# Designing a minibinder for aminotransferase AatC

The target, aminotransferase AatC from Mesangiospermae (possibly a single domain of it): MLLKEYEARRDHIVAILSKLGFEIQCKPQGSVFVFAVIPKNWLHSDVDFVRALIQKAGVAAVPGCGFFHLDSNGEIYRNRYIRFAFCKSEATLAAAARKMQDIANSDGSLQLD

The starting binder, 80 residues long: GPIDFNKLTDKQLEIILEFALLPPGELPPSGYFSKEDYEEVRDLLKKYSKDFKLLFKSVGYTKSVDDVIKDIEKMIDKLN

Predicted structure:
């Protein structure tokens, strides 16, 4: 993937996720994943969010759980983030965006509960 | 019977998704899941491989179940 194409796909998916109610704290600089903070009104685990996303939108993402949620006792929060892969074809990314947008609220935000 | 994502444990789902969404041959970070966790998931994918092939197709995964198994086996070998 050309650098300009990478940046364009990254910036586009970041904008889509932000409009859906995810918080993007850092844009990736070569990673294959965008880390997205789950919308604040989701009160269940990151894994449960991923299950709901698959079930309701048919879109897969990776829970950010485990390694990134551990503190000195093994866990800090369960409402952390998920990872969206975006090093895929434009058609695949557009289809994933459409699926999430199709089930979004009238204000554009995604609410899976 | 058919396997769906709702019947997988959280651990099984996390491992499968992490490998499925990485390019073939790339491994996720090690240190959170045990070698035994990876062996369990590998065996599950092998035992129900037809069901998982249908499941991957249904959610639009382009990485094959066989490639996921191969990459999990690579992780198991790394953890000896």
């Amino acid at each position: 993937m050309l650098l300009k194409e990478y940046e364009a796909r990254r910036d586009h998916i970041v904008a889509i996720l932000s409009k859906l109610g995810f918080e993007i704290q850092c844009k990736p600089q070569g990673s294959v994943f965008v880390f997205a903070v789950i919308p604040k009104n989701w009160l269940h685990s990151d894994v449960d969010f991923v299950r709901a996303l698959i079930q309701k939108a048919g879109v897969a993402a990776v829970p950010g759980c485990g390694f990134f949620h551990l503190d000195s006792n093994g866990e800090i929060y369960r409402n952390r983030y998920i990872r969206f892969a975006f090093c895929k074809s434009e058609a695949t990314l557009a289809a994933a965006a459409r699926k999430m947008q199709d089930i979004a609220n009238s204000d554009g935000s995604l609410q899976l509960d | 019977g058919p396997i769906d994502f709702n019947k997988l444990t959280d651990k099984q789902l996390e491992i499968i998704l992490e490998f499925a969404l990485l390019p073939p041959g790339e491994l996720p970070p090690s240190g959170y899941f045990s070698k035994e966790d990876y062996e369990e998931v590998r065996d599950l994918l092998k035992k129900y491989s037809k069901d998982f092939k249908l499941l991957f197709k249904s959610v639009g995964y382009t990485k094959s179940v066989d490639d996921v198994i191969k990459d999990i086996e690579k992780m198991i070998d790394k953890l000896n």

The site includes a target helix bearing Val47, Asp48, Arg51, Ile54 and Gln55, and a hydrophobic patch formed by Phe33 and the stretch from Ala60 to Pro63. Polar target residues such as Arg83, Lys88, Ser89, Thr92 and Lys99 lie around them.

Every structure here is predicted, and every verdict on binding is computed from its interface rather than measured. Each variant makes one change to the best design so far, called the reference.

## Along the target helix

Q: Binder Asn6, in the N-terminal loop, only grazes target Arg51 and Gln55. What does N6W do?

A: Computed binding goes down sharply, and the binder can no longer be placed reliably. The large indole may not fit beside the target helix.

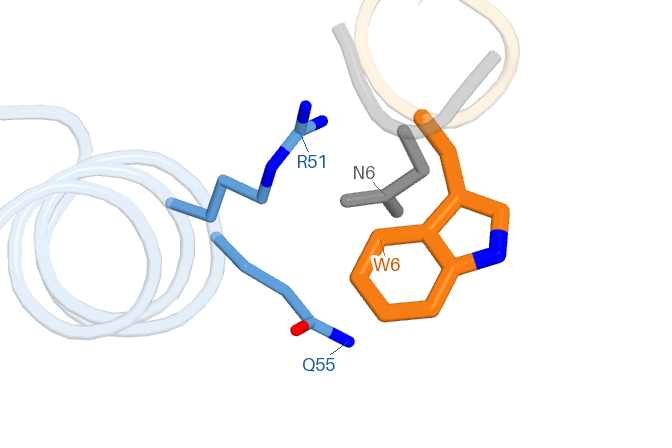
N6W overlaid on the reference pose near target Arg51 and Gln55, with the old side chain gray, the new one orange and target residues blue. These views use one predicted model apiece and draw its polar contacts as dashes; the text follows the consensus of the predictions, so the two can differ.

Q: Asp10, in the binder's first helix, rests on target Val47 and forms a salt bridge with Arg51, close to the like charge of Asp48. How does D10E fare?

A: It scores far below the reference, with no dependable binding geometry. The charge is unchanged, so length or backbone preference probably matters in this setting.

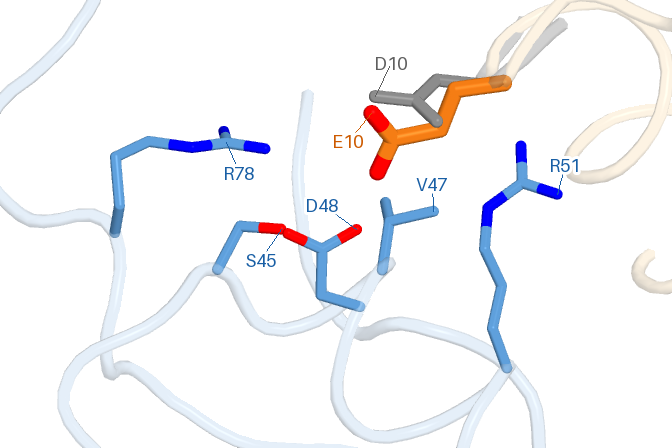
D10E overlaid on the reference pose, with target Val47, Asp48 and Arg51.

## The two ends of the interface

Q: Binder Thr62 sits in a loop and has no lasting contact with the target. What comes of T62E?

A: Computed binding goes up, and this variant becomes the reference. Glu62 lies against target Lys88 and hydrogen-bonds to Ser89, including its backbone, and to Thr92. Binder Pro23 also meets target Val32. The longer carboxylate side chain likely reaches donors that threonine cannot.

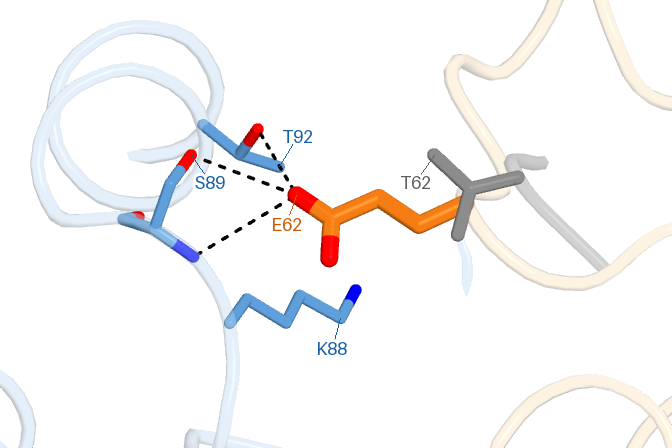
T62E beside target Lys88, Ser89 and Thr92.

Q: Binder Thr9, just before the first helix, brushes target Arg51. What happens with T9W?

A: The change is predicted to be strongly deleterious, leaving the binder's placement uncertain. A bulky ring might disturb the neighboring binder residues that hold target Arg51.

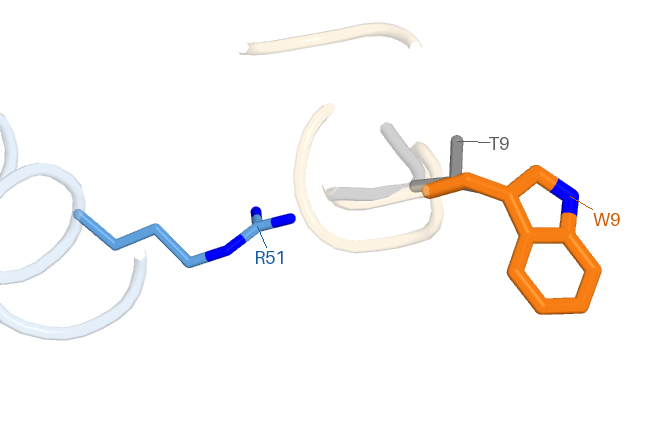
T9W overlaid on the reference pose, with target Arg51.

Q: Binder Glu62 engages target Lys88, Ser89 and Thr92. What follows from E62R?

A: It is predicted to diminish binding greatly, and no trustworthy complex emerges. Arginine plausibly fails to accept glutamate's hydrogen bonds and repels target Lys88.

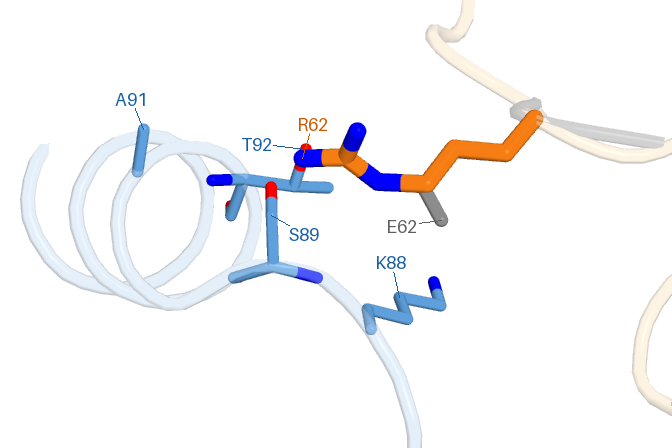
E62R overlaid on the reference pose, with target Lys88, Ser89 and Thr92.

Q: Binder Asp10 still touches target Val47 and pairs with Arg51. How about D10P?

A: Computed binding goes down steeply, with no settled docking arrangement. Proline removes the charge and restricts the backbone, and either could contribute.

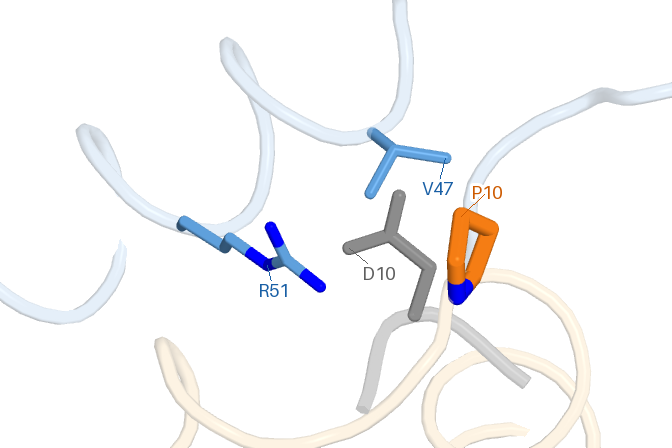
D10P with target Val47 and Arg51.

## The first helix and its flanking loops

Q: Binder Pro23, in the loop after the first helix, leans on target Val32. What does P23R bring?

A: The variant scores below the reference. Arg23 hardly reaches Val32, and binder Glu18 loses its packing against target Val62. Proline's rigid, nonpolar ring probably suits this turn and its hydrophobic neighbor better.

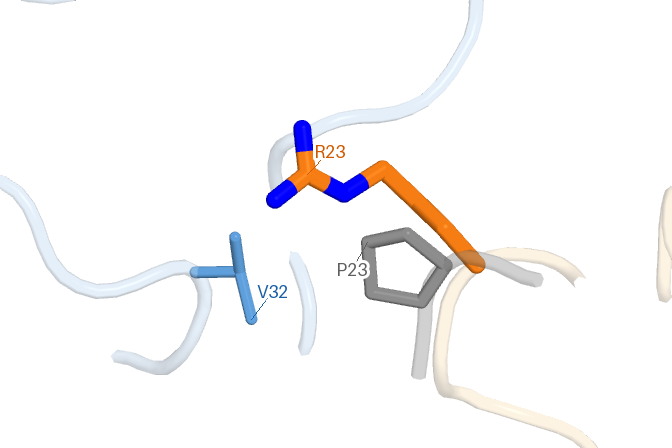
P23R next to target Val32.

Q: With Glu62 now in the binder, what does D10E do at the contact with target Val47 and Arg51?

A: It is again predicted to be strongly deleterious, with no reliable placement. The added hydrogen bonds at binder position 62 apparently do not compensate.

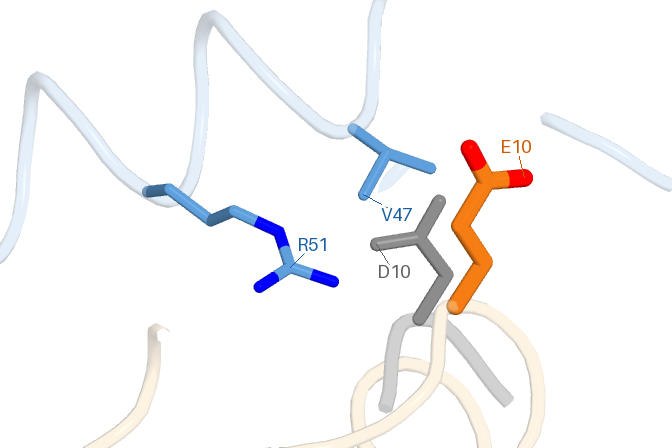
D10E with target Val47 and Arg51.

Q: Leu17, in the binder's first helix, contacts target Ile54. How does its isomer fare in L17I?

A: Computed binding goes down markedly, and the bound arrangement becomes uncertain. Isoleucine branches nearer the backbone, which may spoil the fit or strain the helix despite similar hydrophobicity.

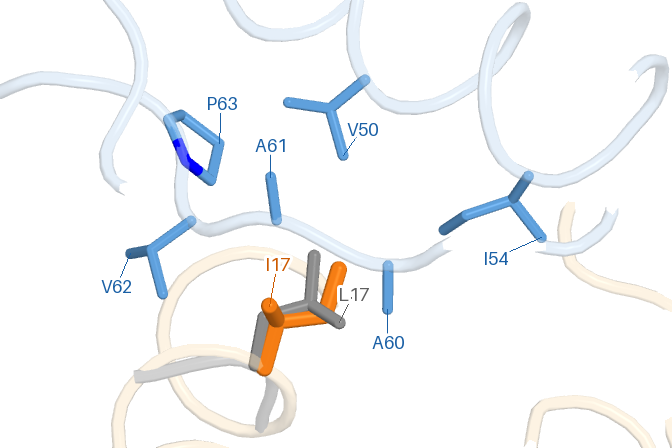
L17I overlaid on the reference pose, with target Val50, Ile54 and Ala60 to Pro63.

Q: Phe5, in the binder's N-terminal loop, touches target Ile54 and makes a backbone hydrogen bond to Arg51. What is the effect of F5V?

A: It is predicted to boost binding greatly and is carried forward. Val5 keeps the hydrogen bond and nestles against target Arg51, Ile54 and Gln55. Binder Ser58 gains a backbone hydrogen bond to target Lys99 and binder Val59 meets target Ile54, while binder Pro23 leaves target Val32. Removing the bulky ring may let the binder's third helix settle closer.

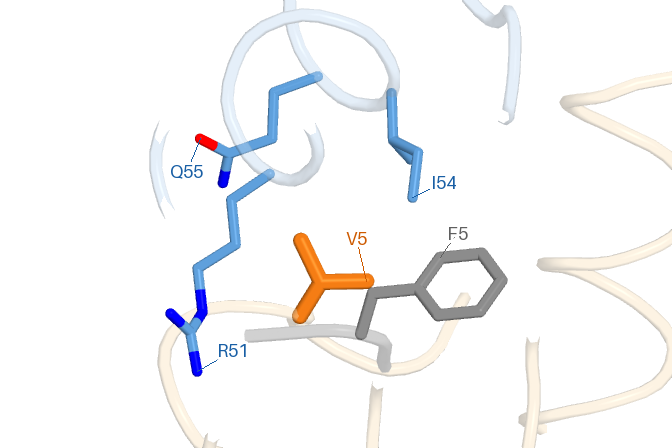
F5V with target Arg51, Ile54 and Gln55.

## Around the hydrophobic patch

Q: Binder Tyr61, in the loop after the third helix, covers target Ala60. What about Y61I?

A: This variant scores above the reference and replaces it. Ile61 still covers Ala60, and binder Val59 now meets the target's own Val59. A smaller aliphatic side chain probably allows snugger packing.

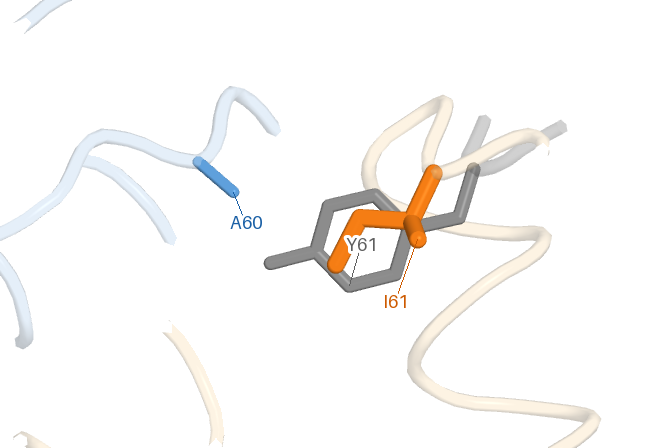
Y61I beside target Ala60.

Q: The reference now carries Val5, Ile61 and Glu62, and its Asp10 still contacts target Val47 and Arg51. What does D10E do here?

A: It is predicted to be neutral, and the reference stands. Glu10 keeps the Val47 contact but loses the salt bridge and is no longer close to target Asp48. Binder Leu17 loses a contact it now has with target Pro63. The improved interface may absorb a change that earlier designs cannot.

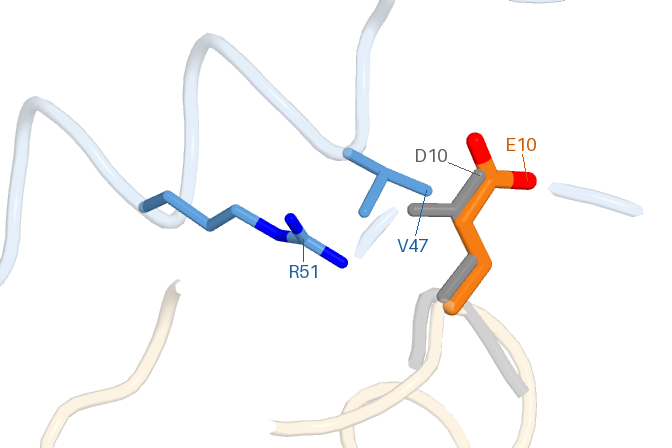
D10E near target Val47 and Arg51.

Q: Binder Gly60, a loop residue, skims target Lys88 and Thr92. How does G60T compare?

A: It scores about level with the reference and is not kept. Thr60 also approaches target Ala96 and Lys99, but all these contacts are faint, likely too faint to matter.

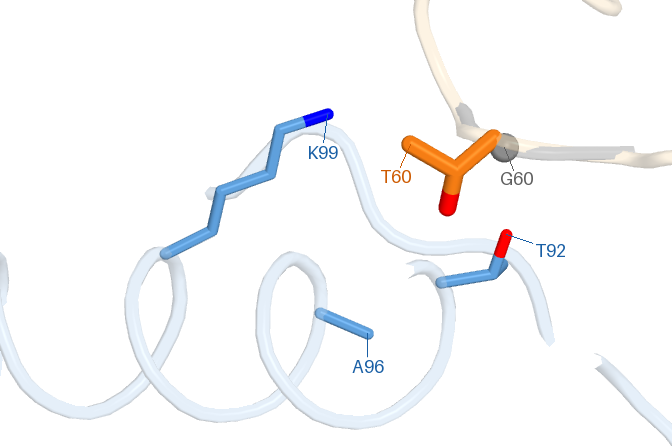
G60T with target Thr92, Ala96 and Lys99.

Q: Binder Ile61 sits on target Ala60. What results from I61W?

A: Computed binding goes down. Trp61 keeps that contact and binder Tyr32 gains target Phe67, but binder Glu14, Leu21 and Ser58 lose their respective contacts with target Pro63, Phe33 and Lys99. The large ring seems to shift the surrounding interface.

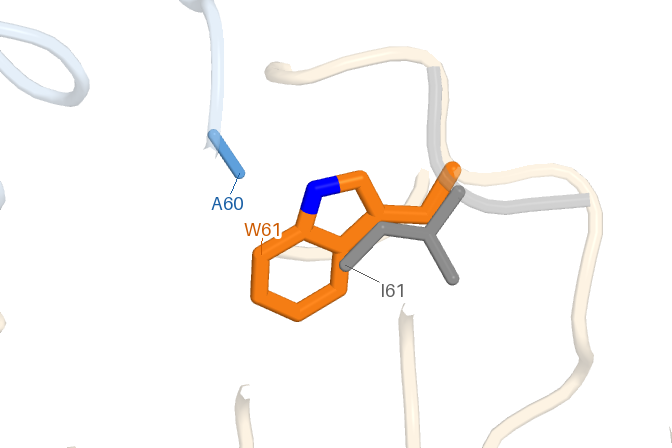
I61W beside target Ala60.

## Beside the target helix

Q: Glu14, in the binder's first helix, lies against target Val47 and Pro63. What does E14F do?

A: Computed binding holds about steady, so Glu14 stays. Phe14 contacts target Val62, Pro63, Phe67 and Phe68, and binder Tyr32 also reaches Phe68. The Val47 contact goes, however, and binder Leu17 leaves target Pro63, so gains and losses may cancel.

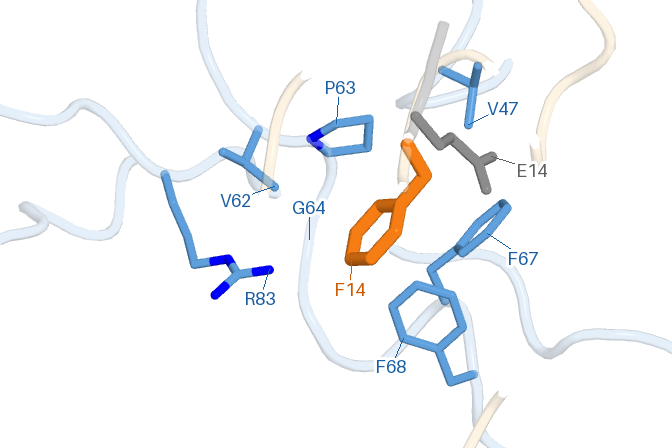
E14F among target Val47, Val62, Pro63, Phe67 and Phe68.

Q: And E14I, at the same contact with target Val47 and Pro63?

A: This too is predicted to be neutral and is not adopted. Ile14 touches target Val47, Cys65 and Ile76. Binder Glu18 loses its salt bridge to target Arg83, and binder Leu17 and Leu21 part from target Pro63 and Phe33, respectively. New packing again appears offset elsewhere.

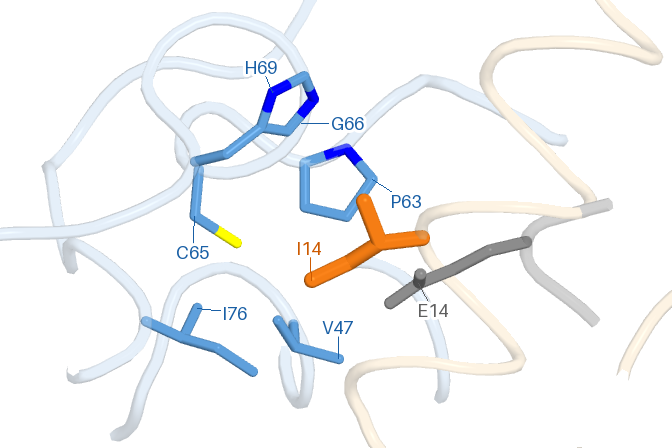
E14I with target Val47, Pro63, Cys65 and Ile76.

Q: Binder Val5 contacts target Arg51, Ile54 and Gln55, with a backbone hydrogen bond to Arg51. How does V5D fare?

A: It scores about the same, and the reference stays. Asp5 makes no lasting target contact, and binder Asn6 loses a hydrogen bond to target Gln55. The contacts do not explain this tolerance, which suggests that F5V helps mainly by removing phenylalanine.

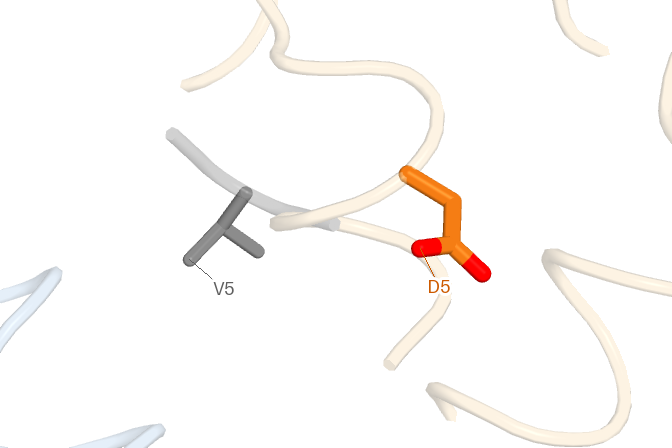
V5D with the reference binder overlaid on the new pose and no target residue near enough to draw.

## The whole interface

The best design carries F5V, Y61I and T62E, and its computed binding is far above that of the start, with a confidently predicted interface.

Its sequence: GPIDVNKLTDKQLEIILEFALLPPGELPPSGYFSKEDYEEVRDLLKKYSKDFKLLFKSVGIEKSVDDVIKDIEKMIDKLN

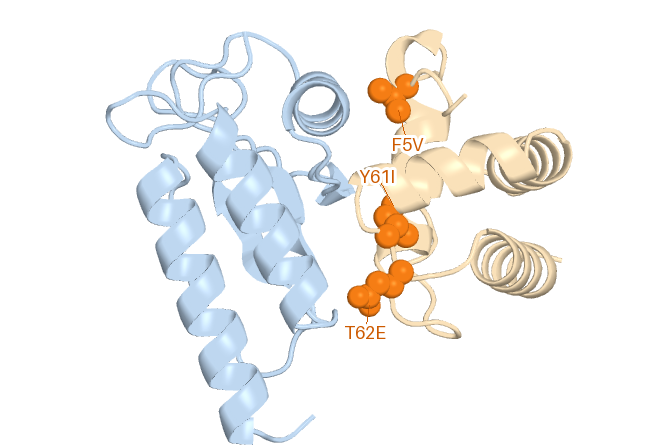
The final complex, with the target pale blue, the binder pale orange and the changed side chains as orange spheres.

The predictions favor a hydrophobic center, with binder Leu17, Leu21, Leu22 and Val59 over the target patch around Phe33 and Ala60 to Pro63. Of these, only Leu17 is varied, and leucine is preferred to isoleucine. Polar anchors flank this center: binder Asp10 pairs with target Arg51, binder Glu18 with target Arg83, and binder Glu62 hydrogen-bonds to target Ser89 and Thr92.

On the binder, the predictions also favor a small side chain at position 5, a compact aliphatic one at 61 and proline over arginine at 23. Aspartate is the safest choice at 10, while 14 and 60 tolerate the changes tried. They disfavor large aromatics at 5, 6, 9 and 61, proline at 10, and a positive charge at 62.